The surface this nanobody covered was a largely nonpolar stretch of helices and loops on a DNA-binding response regulator of the OmpR family, from Sphingobacteriaceae. All structures and binding changes here were predicted by a computational model, and none was measured.

Target: MKRILVIEDDQDIADIVEYALTEKYMVQTQTDNNLILNSIENFTPDLIMLDNQLGQKNAPEIIKQIKSVDAYKNIPFVLFSGHHDIKRIAIEIDADAYLAKPFSLVDLYSCIDLVLTDCA

Starting nanobody: EVQLVESGGGLVQAGGSLRLSCVASGITYGLNFMAWYRQPPGNERDWVATIWDDLIIYADSVKGRFTVSRDNAKNTLYLQMNSLEPEDTATYYCWDFWSDIWGQGTLVTVSS

The two are predicted to dock like this:
């Protein structure tokens, strides 16, 4: 089973996304931005999902932190956001894919499977 | 503009049932990702249930007693509450995930 780390500071959203994904993937959530690198080290994800509207940090800062570690810099990531500029933001941070809110569960699964296939 | 209006609250005795409605307007993407929350008197707002497409998830405290459903033709989200307990007393809110809009709430009081 592929391993997906979901970075989301809203615990209710994190729980729902985890519930939706656990039939197909091994899933871990992280809601504390200070513990992201620990989660990556301990969980060894195949893909990272990142909400663009994280609390005190934003997605570009979080991705910069992750990519500063050589062992993690090639882990593919998917950006999801309700921001109307999500496409521009995804290009700025070199995301492997993005999901503009609103999206269906089918869109979510298709995006994850595509990124995991293309980056495998 | 998205607006949500809850209704169906009231006074009910323990063991009774109520059906709450949340009528939405201004939603162009359907009622595909929504939730019910409740706020007991003097306490913080608690999550009750979420519906996302065909996925429906309940808080442990209401599982088996509450059922979420929706009617997209009427733009209405429902919460069927059975076997009500005094601890279910709260103002119930619906919430649309995508717009981050809350309803104004409907009060449910469960007497012993």
């Amino acid at each position: 089973m592929k391993r997906i780390l979901v970075i989301e500071d809203d615990q209710d959203i994190a729980d729902i996304v985890e519930y939706a994904l656990t039939e197909k993937y091994m899933v871990q959530t992280q809601t504390d931005n200070n513990l992201i690198l620990n989660s990556i080290e301990n969980f060894t994800p195949d893909l990272i999902m990142l909400d663009n509207q994280l609390g005190q940090k934003n997605a570009p800062e979080i991705i910069k932190q992750i990519k500063s570690v050589d062992a993690y810099k090639n882990i593919p990531f998917v950006l999801f956001s309700g921001h109307h500029d999500i496409k521009r933001i995804a290009i700025e941070i070199d995301a492997d894919a993005y999901l503009a809110k609103p999206f269906s569960l089918v869109d979510l699964y298709s995006c994850i499977d595509l990124v995991l296939t293309d980056c495998a | 503009e998205v607006q949500l209006v809850e209704s169906g609250g009231g006074l009910v005795q323990a063991g009774g049932s109520l059906r709450l409605s949340c009528v939405a307007s201004g939603i162009t993407y359907g009622l595909n990702f929504m939730a019910w929350y409740r706020q007991p008197p003097g306490n913080e707002r608690d999550w009750v249930a979420t519906i996302w497409d065909d996925l429906i998830i309940y808080a442990d405290s209401v599982k088996g007693r509450f059922t979420v459903s929706r009617d997209n033709a009427k733009n209405t989200l429902y919460l069927q509450m059975n076997s009500l307990e005094p601890e279910d007393t709260a103002t119930y809110y619906c919430w649309d995930f995508w717009s981050d809009i809350w309803g104004q709430g409907t009060l449910v009081t469960v007497s012993s």

Residues are numbered sequentially along each chain, without an antibody numbering scheme. Every mutation was made in the nanobody, and each mutant was compared with its parent, the best design up to that point.

The first mutant was T50Y+W98V. Thr50 in CDR2 had touched the target's Ile16, and Trp98 in CDR3 had lain against its Lys101, Pro102 and Phe103. Predicted affinity fell, and the model could not place the mutant reliably. Tyrosine may have crowded the interface, or valine may have been too small to cover the target's loop.

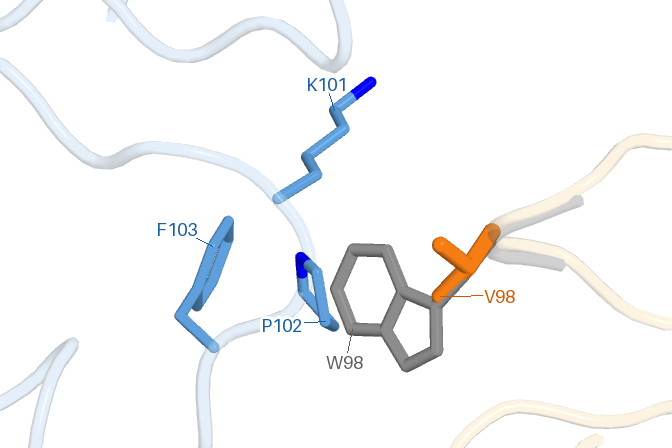
W98V, laid onto the parent's pose beside target Lys101, Pro102 and Phe103, with the old side chain gray, the new one orange and target residues blue. Dashes in these pictures mark polar contacts in a single prediction; the text follows the consensus of the predictions, so the two can differ.

L55I altered a CDR2 leucine that rested on the target's Tyr19, Ala20 and Leu105. It was predicted to be neutral, and the parent stayed. Isoleucine, equally large and greasy, kept the same partners, although the nanobody's Asp53 lost touch with target Ser104.

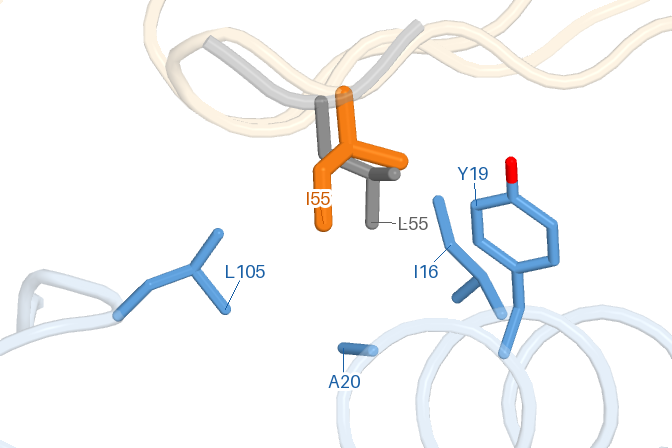
L55I with target Ile16, Tyr19, Ala20 and Leu105.

Next came W52F+I57R+F97Y. In CDR2, Trp52 had reached the target's Val17, Ala20, Phe103, Leu105 and Leu108, and Ile57 its Ile16 and Tyr19. Phe97 in CDR3 had touched target Ile13. Computed binding went up, and this mutant became the parent. Phe52 sat against the target's Phe103, Ser104 and Leu105, Arg57 kept Tyr19, and Tyr97 had no consistent partner. The thinner set of contacts did not explain the gain, and no single mutation could be credited.

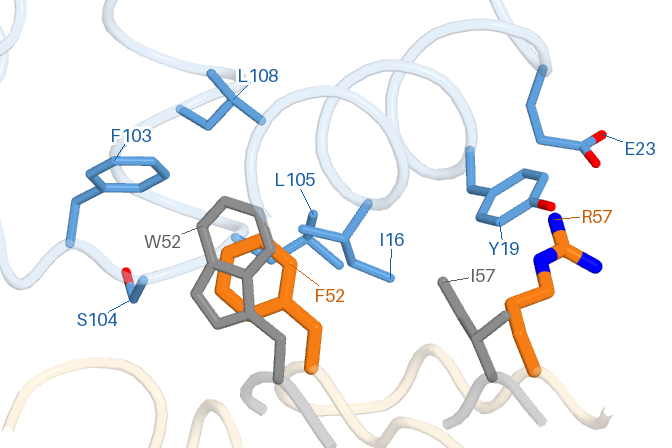
W52F and I57R among target residues including Ile16, Tyr19, Phe103 and Leu105.

Y29S+F52L+Y97D changed Tyr29 in CDR1, which lay on target Pro102, along with Phe52 at the target's Phe103 loop and the unpartnered Tyr97. Predicted affinity fell sharply, leaving no trustworthy pose. Removing so much aromatic surface may have been costly, as may adding an acid near an already acidic part of the target.

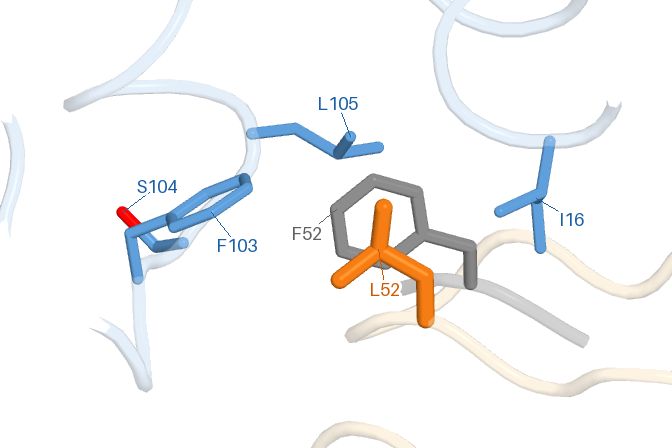
F52L with target Ile16, Phe103, Ser104 and Leu105.

D100K reversed the charge of a CDR3 aspartate that had no lasting contact with the target. The mutation was predicted to stabilize the complex and was carried forward. Lys100 formed a salt bridge with target Asp10, while the nanobody's Phe33 and Trp98 both gained contact with target Ile13. A likely reason was that attraction had replaced repulsion between like charges, helping nearby side chains settle.

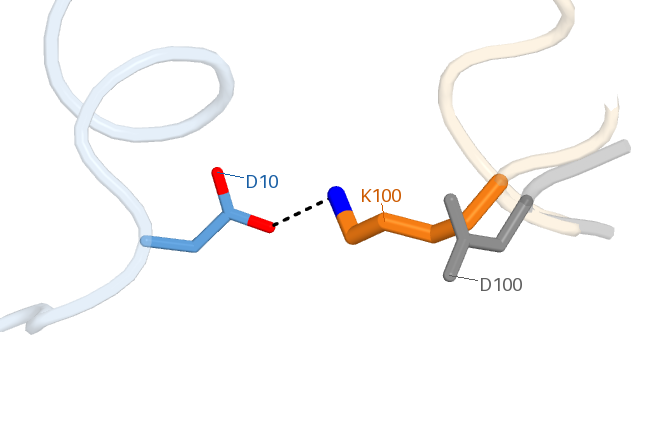
D100K with target Asp10.

F52L+D53Q altered neighbors in CDR2. In this parent, Phe52 touched the target's Ile16, Phe103, Ser104 and Leu105, while Asp53 lay against Ser104 and Leu105 and hydrogen-bonded to the Leu105 backbone. The mutant was far inferior by the score and could not be positioned with confidence. Either the lost ring or a disturbed hydrogen bond could have been responsible.

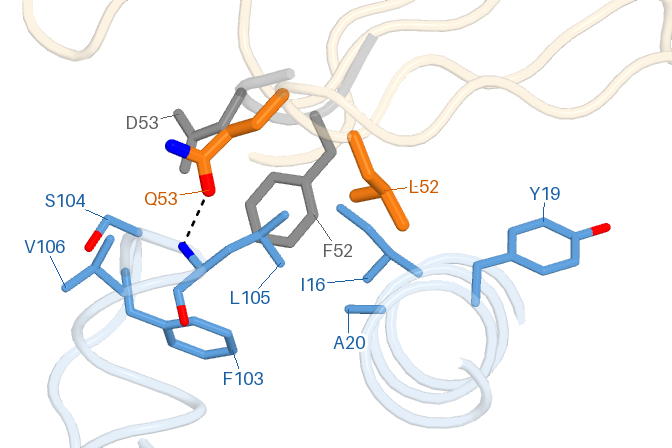
F52L and D53Q with target residues including Ile16, Phe103, Ser104 and Leu105.

F33V+D53T replaced the same hydrogen-bonding aspartate and Phe33 in CDR1, which covered the target's Ile13 and Ile16. Computed binding went down steeply, again without a dependable pose. Valine may have left the isoleucines poorly covered, and threonine may have been unable to mimic the carboxylate.

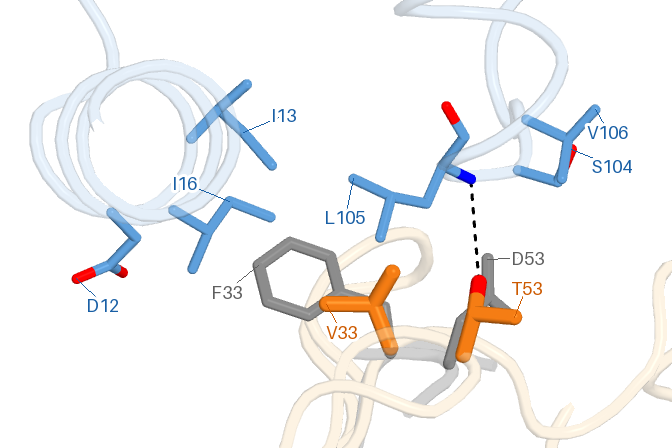
F33V and D53T with target residues including Ile13, Ile16, Ser104 and Leu105.

L55I was then tried in the current parent, where Leu55 still met the target's Tyr19, Ala20 and Leu105. Predicted affinity held about level, so the mutation was not kept. The contacts were preserved, suggesting that this patch accepted either branching pattern.

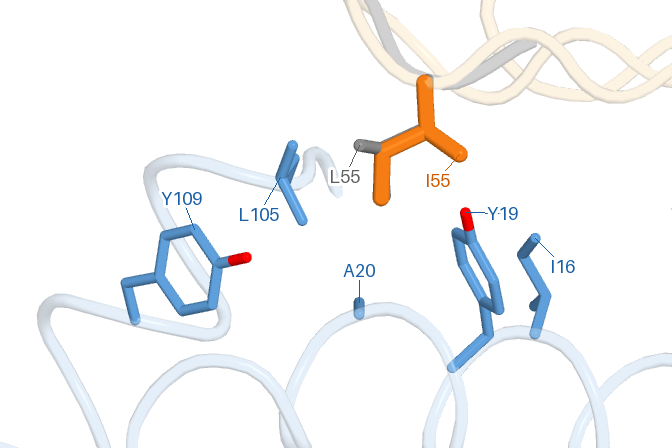
L55I with target residues including Tyr19, Ala20 and Leu105.

D54P+L55M+Y97F changed that leucine together with Asp54, which only grazed target Leu105, and Tyr97, which by now touched target Asp12. The combination was predicted to be strongly deleterious. Pro54 met the target's Leu105, Met55 traded Leu105 for Ile16, and Phe97 stayed on Asp12. The nanobody's Asp53, though unmutated, lost its hydrogen bond and its contacts with target Ser104 and Leu105. Proline restricts the backbone and may have bent CDR2 out of register, but it was not tested alone.

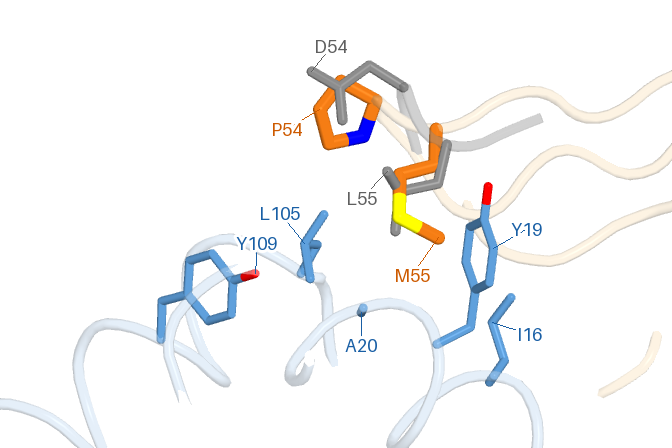
D54P and L55M with target residues including Ile16, Tyr19, Ala20 and Leu105.

D53Y replaced only the aspartate that touched target Ser104 and bonded to the backbone of target Leu105. Predicted affinity dropped a long way. Tyr53 lay against the target's Phe103 and Ser104 and bonded to the Phe103 backbone instead. Meanwhile, the nanobody's Asn32 lost its own bond to that backbone, and Trp98 lost target Ile13. The bulky ring seemed to disrupt an arrangement that suited a short carboxylate, so a new hydrogen bond was no guarantee of improvement.

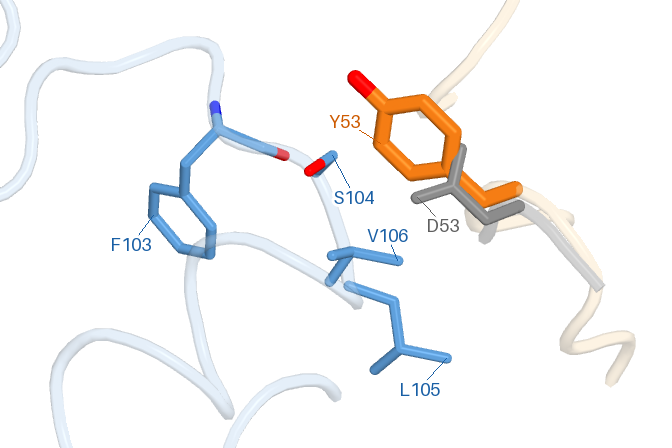
D53Y with target Phe103, Ser104, Leu105 and Val106.

Y29S+L55I combined changes to the tyrosine on target Pro102 and the leucine on target Tyr19, Ala20 and Leu105. This mutant was superior by the score and became the parent. Both new residues kept the old partners. Since L55I alone had been neutral in the same parent, the gain probably came from Ser29 or from the pairing, though the contacts did not reveal why.

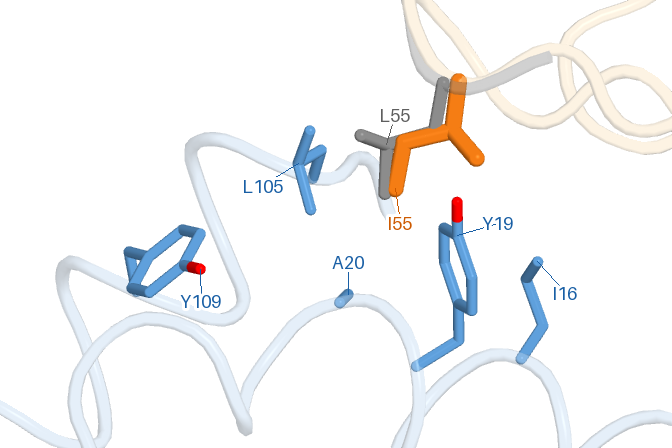
L55I with target residues including Tyr19, Ala20 and Leu105.

F52L+Y97H replaced the phenylalanine spanning target Ile16, Phe103, Ser104 and Leu105, and the tyrosine on target Asp12. Together they were predicted to destabilize the complex severely. His97 still touched the target's Asp12, but Leu52 held only Ile16 and Leu105. Leucine may have been too small to bridge helix and loop. Every mutant containing it had fared badly, although always with other mutations present.

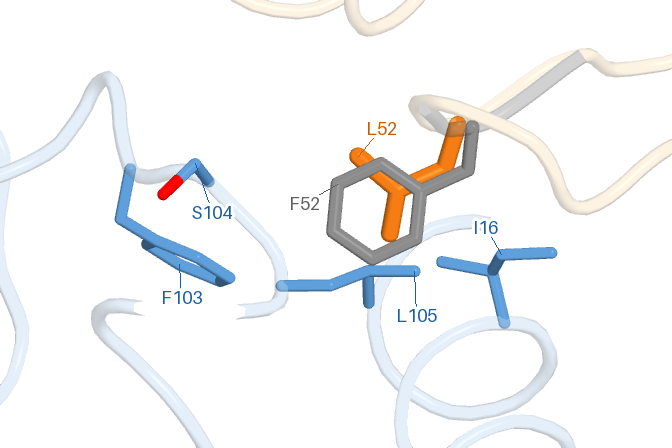
F52L with target Ile16, Phe103, Ser104 and Leu105.

In N32R+Y97F, the CDR1 asparagine that bonded to the backbone of target Phe103 was changed along with the tyrosine beside target Asp12. Computed binding went far down, and the pose became uncertain. Arginine may have been too long for the asparagine's place, but the missing tyrosine hydroxyl could also have mattered.

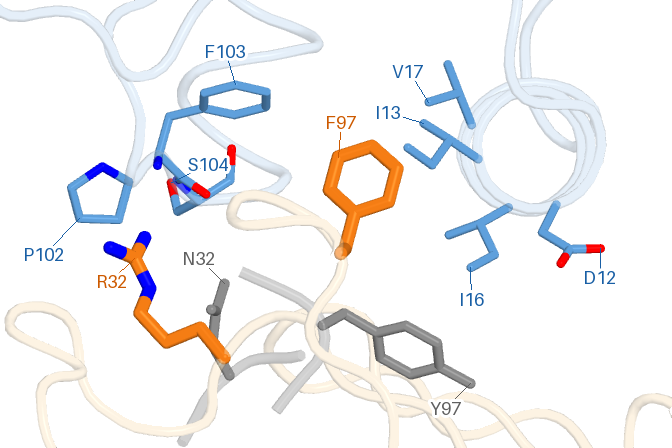
N32R and Y97F with target residues including Asp12, Ile13, Pro102 and Phe103.

F52Y added just a hydroxyl to the ring lying on the target's Ile16, Phe103, Ser104 and Leu105. Predicted affinity fell. Tyr52 kept the target's Ile16 and Leu105 and hydrogen-bonded to the backbone at Phe103 and Leu105, but no longer nestled against Phe103 and Ser104. The bonds perhaps failed to repay the cost of burying a polar group and shifting the ring.

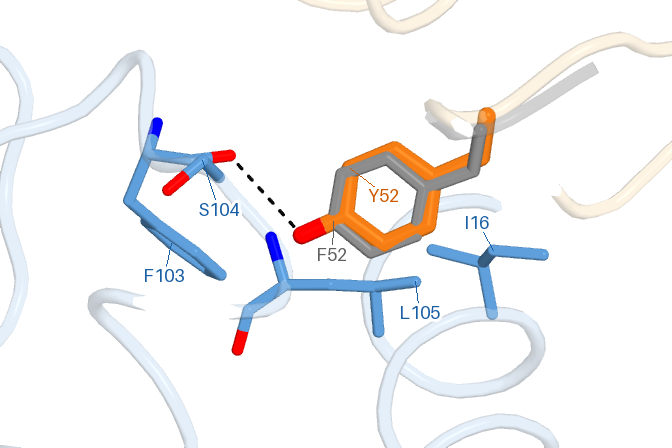
F52Y with target Ile16, Phe103, Ser104 and Leu105.

F52N+R57N put asparagine in place of that same ring and of the arginine resting on target Tyr19. The pair was predicted to be highly deleterious, and no convincing pose emerged. Short polar amides were probably poor substitutes for side chains that could cover nonpolar surface.

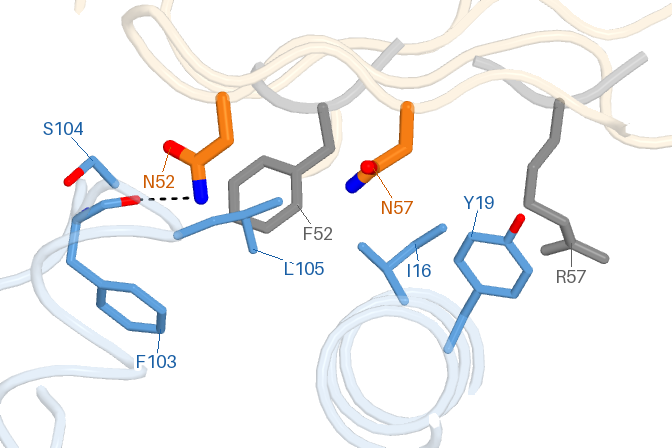
F52N and R57N with target residues including Ile16, Tyr19, Phe103 and Leu105.

I55T changed the isoleucine touching the target's Tyr19, Ala20 and Leu105. The mutant proved much inferior by the score. Thr55 retained only target Tyr19, and the nanobody's Trp98 lost target Ile13. Threonine branches like isoleucine but is smaller and polar, so nonpolar bulk appeared to be what mattered here.

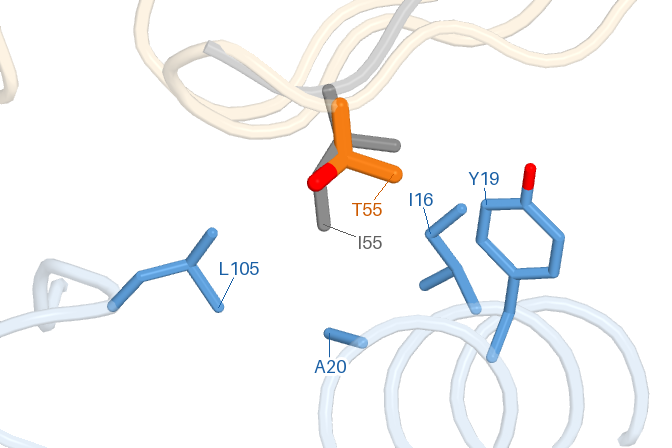
I55T with target Ile16, Tyr19, Ala20 and Leu105.

S29N+F52W enlarged both the serine on target Pro102 and the phenylalanine between target Ile16 and the Phe103 loop. Computed binding went down substantially. Asn29 had no stable partner, whereas Trp52 reached the target's Ile16, Val17, Ala20, Phe103, Leu105 and Leu108. The nanobody's Tyr37 gained a hydrogen bond to target Asp12 and its Thr50 met Ile16, but Trp98 lost Ile13. Tryptophan may have shifted the whole fit, though its effect could not be separated from that of Asn29.

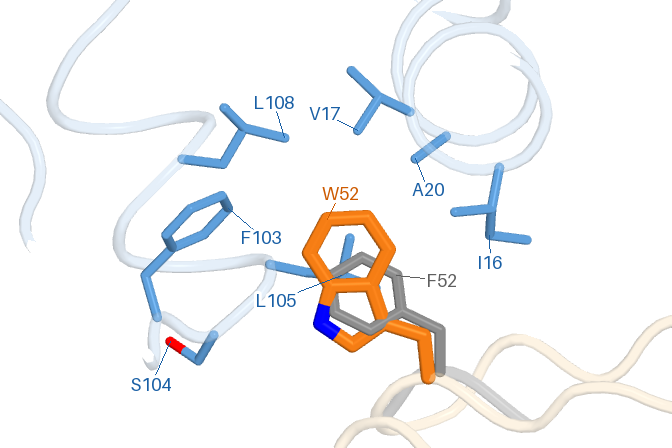
F52W with target residues including Ile16, Val17, Phe103, Leu105 and Leu108.

R57L+Y97I+K100L put aliphatic side chains in place of those touching the target's Tyr19, Asp12 and Asp10, respectively. Predicted affinity fell steeply, and the model found no reliable placement. Leucine could not form the salt bridge, which plausibly accounted for part of the loss.

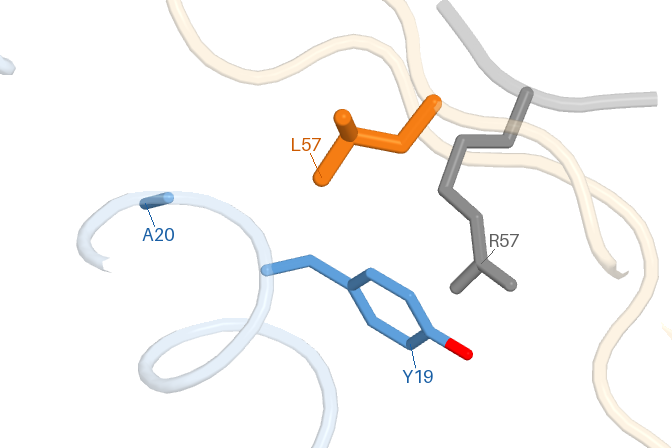
R57L with target Tyr19 and Ala20.

The best design overall therefore carried Y29S+W52F+L55I+I57R+F97Y+D100K. It was far superior to the start by the score, and its interface was predicted with confidence.

Final nanobody: EVQLVESGGGLVQAGGSLRLSCVASGITSGLNFMAWYRQPPGNERDWVATIFDDIIRYADSVKGRFTVSRDNAKNTLYLQMNSLEPEDTATYYCWDYWSKIWGQGTLVTVSS

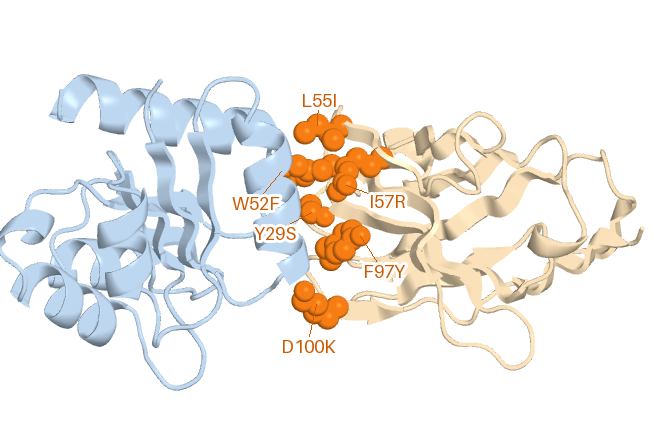
The final complex, with the target pale blue, the nanobody pale orange and side chains that differ from the start as orange spheres.

For this target, the predictions favored a fitted nonpolar center with a few well-placed polar partners. The center was the nanobody's Phe52, between target Ile16 and the Phe103 to Leu105 stretch, with isoleucine or leucine at position 55 covering target Tyr19, Ala20 and Leu105. Around it, Asp53 and Asn32 bonded to the target's backbone at Leu105 and Phe103, and Lys100 supplied a positive charge for target Asp10.

The favored design also kept Phe33 over the target's isoleucines and Trp98 over its Lys101 to Phe103 loop, with Ser29 at target Pro102, Arg57 at Tyr19 and Tyr97 at Asp12. None of these was tested singly, so their roles were less certain. The clearest things to avoid were a hydroxyl on the ring at nanobody position 52, a bulky ring at 53, a small polar residue at 55 and an acid at 100. Extra contacts alone were a poor guide to predicted affinity.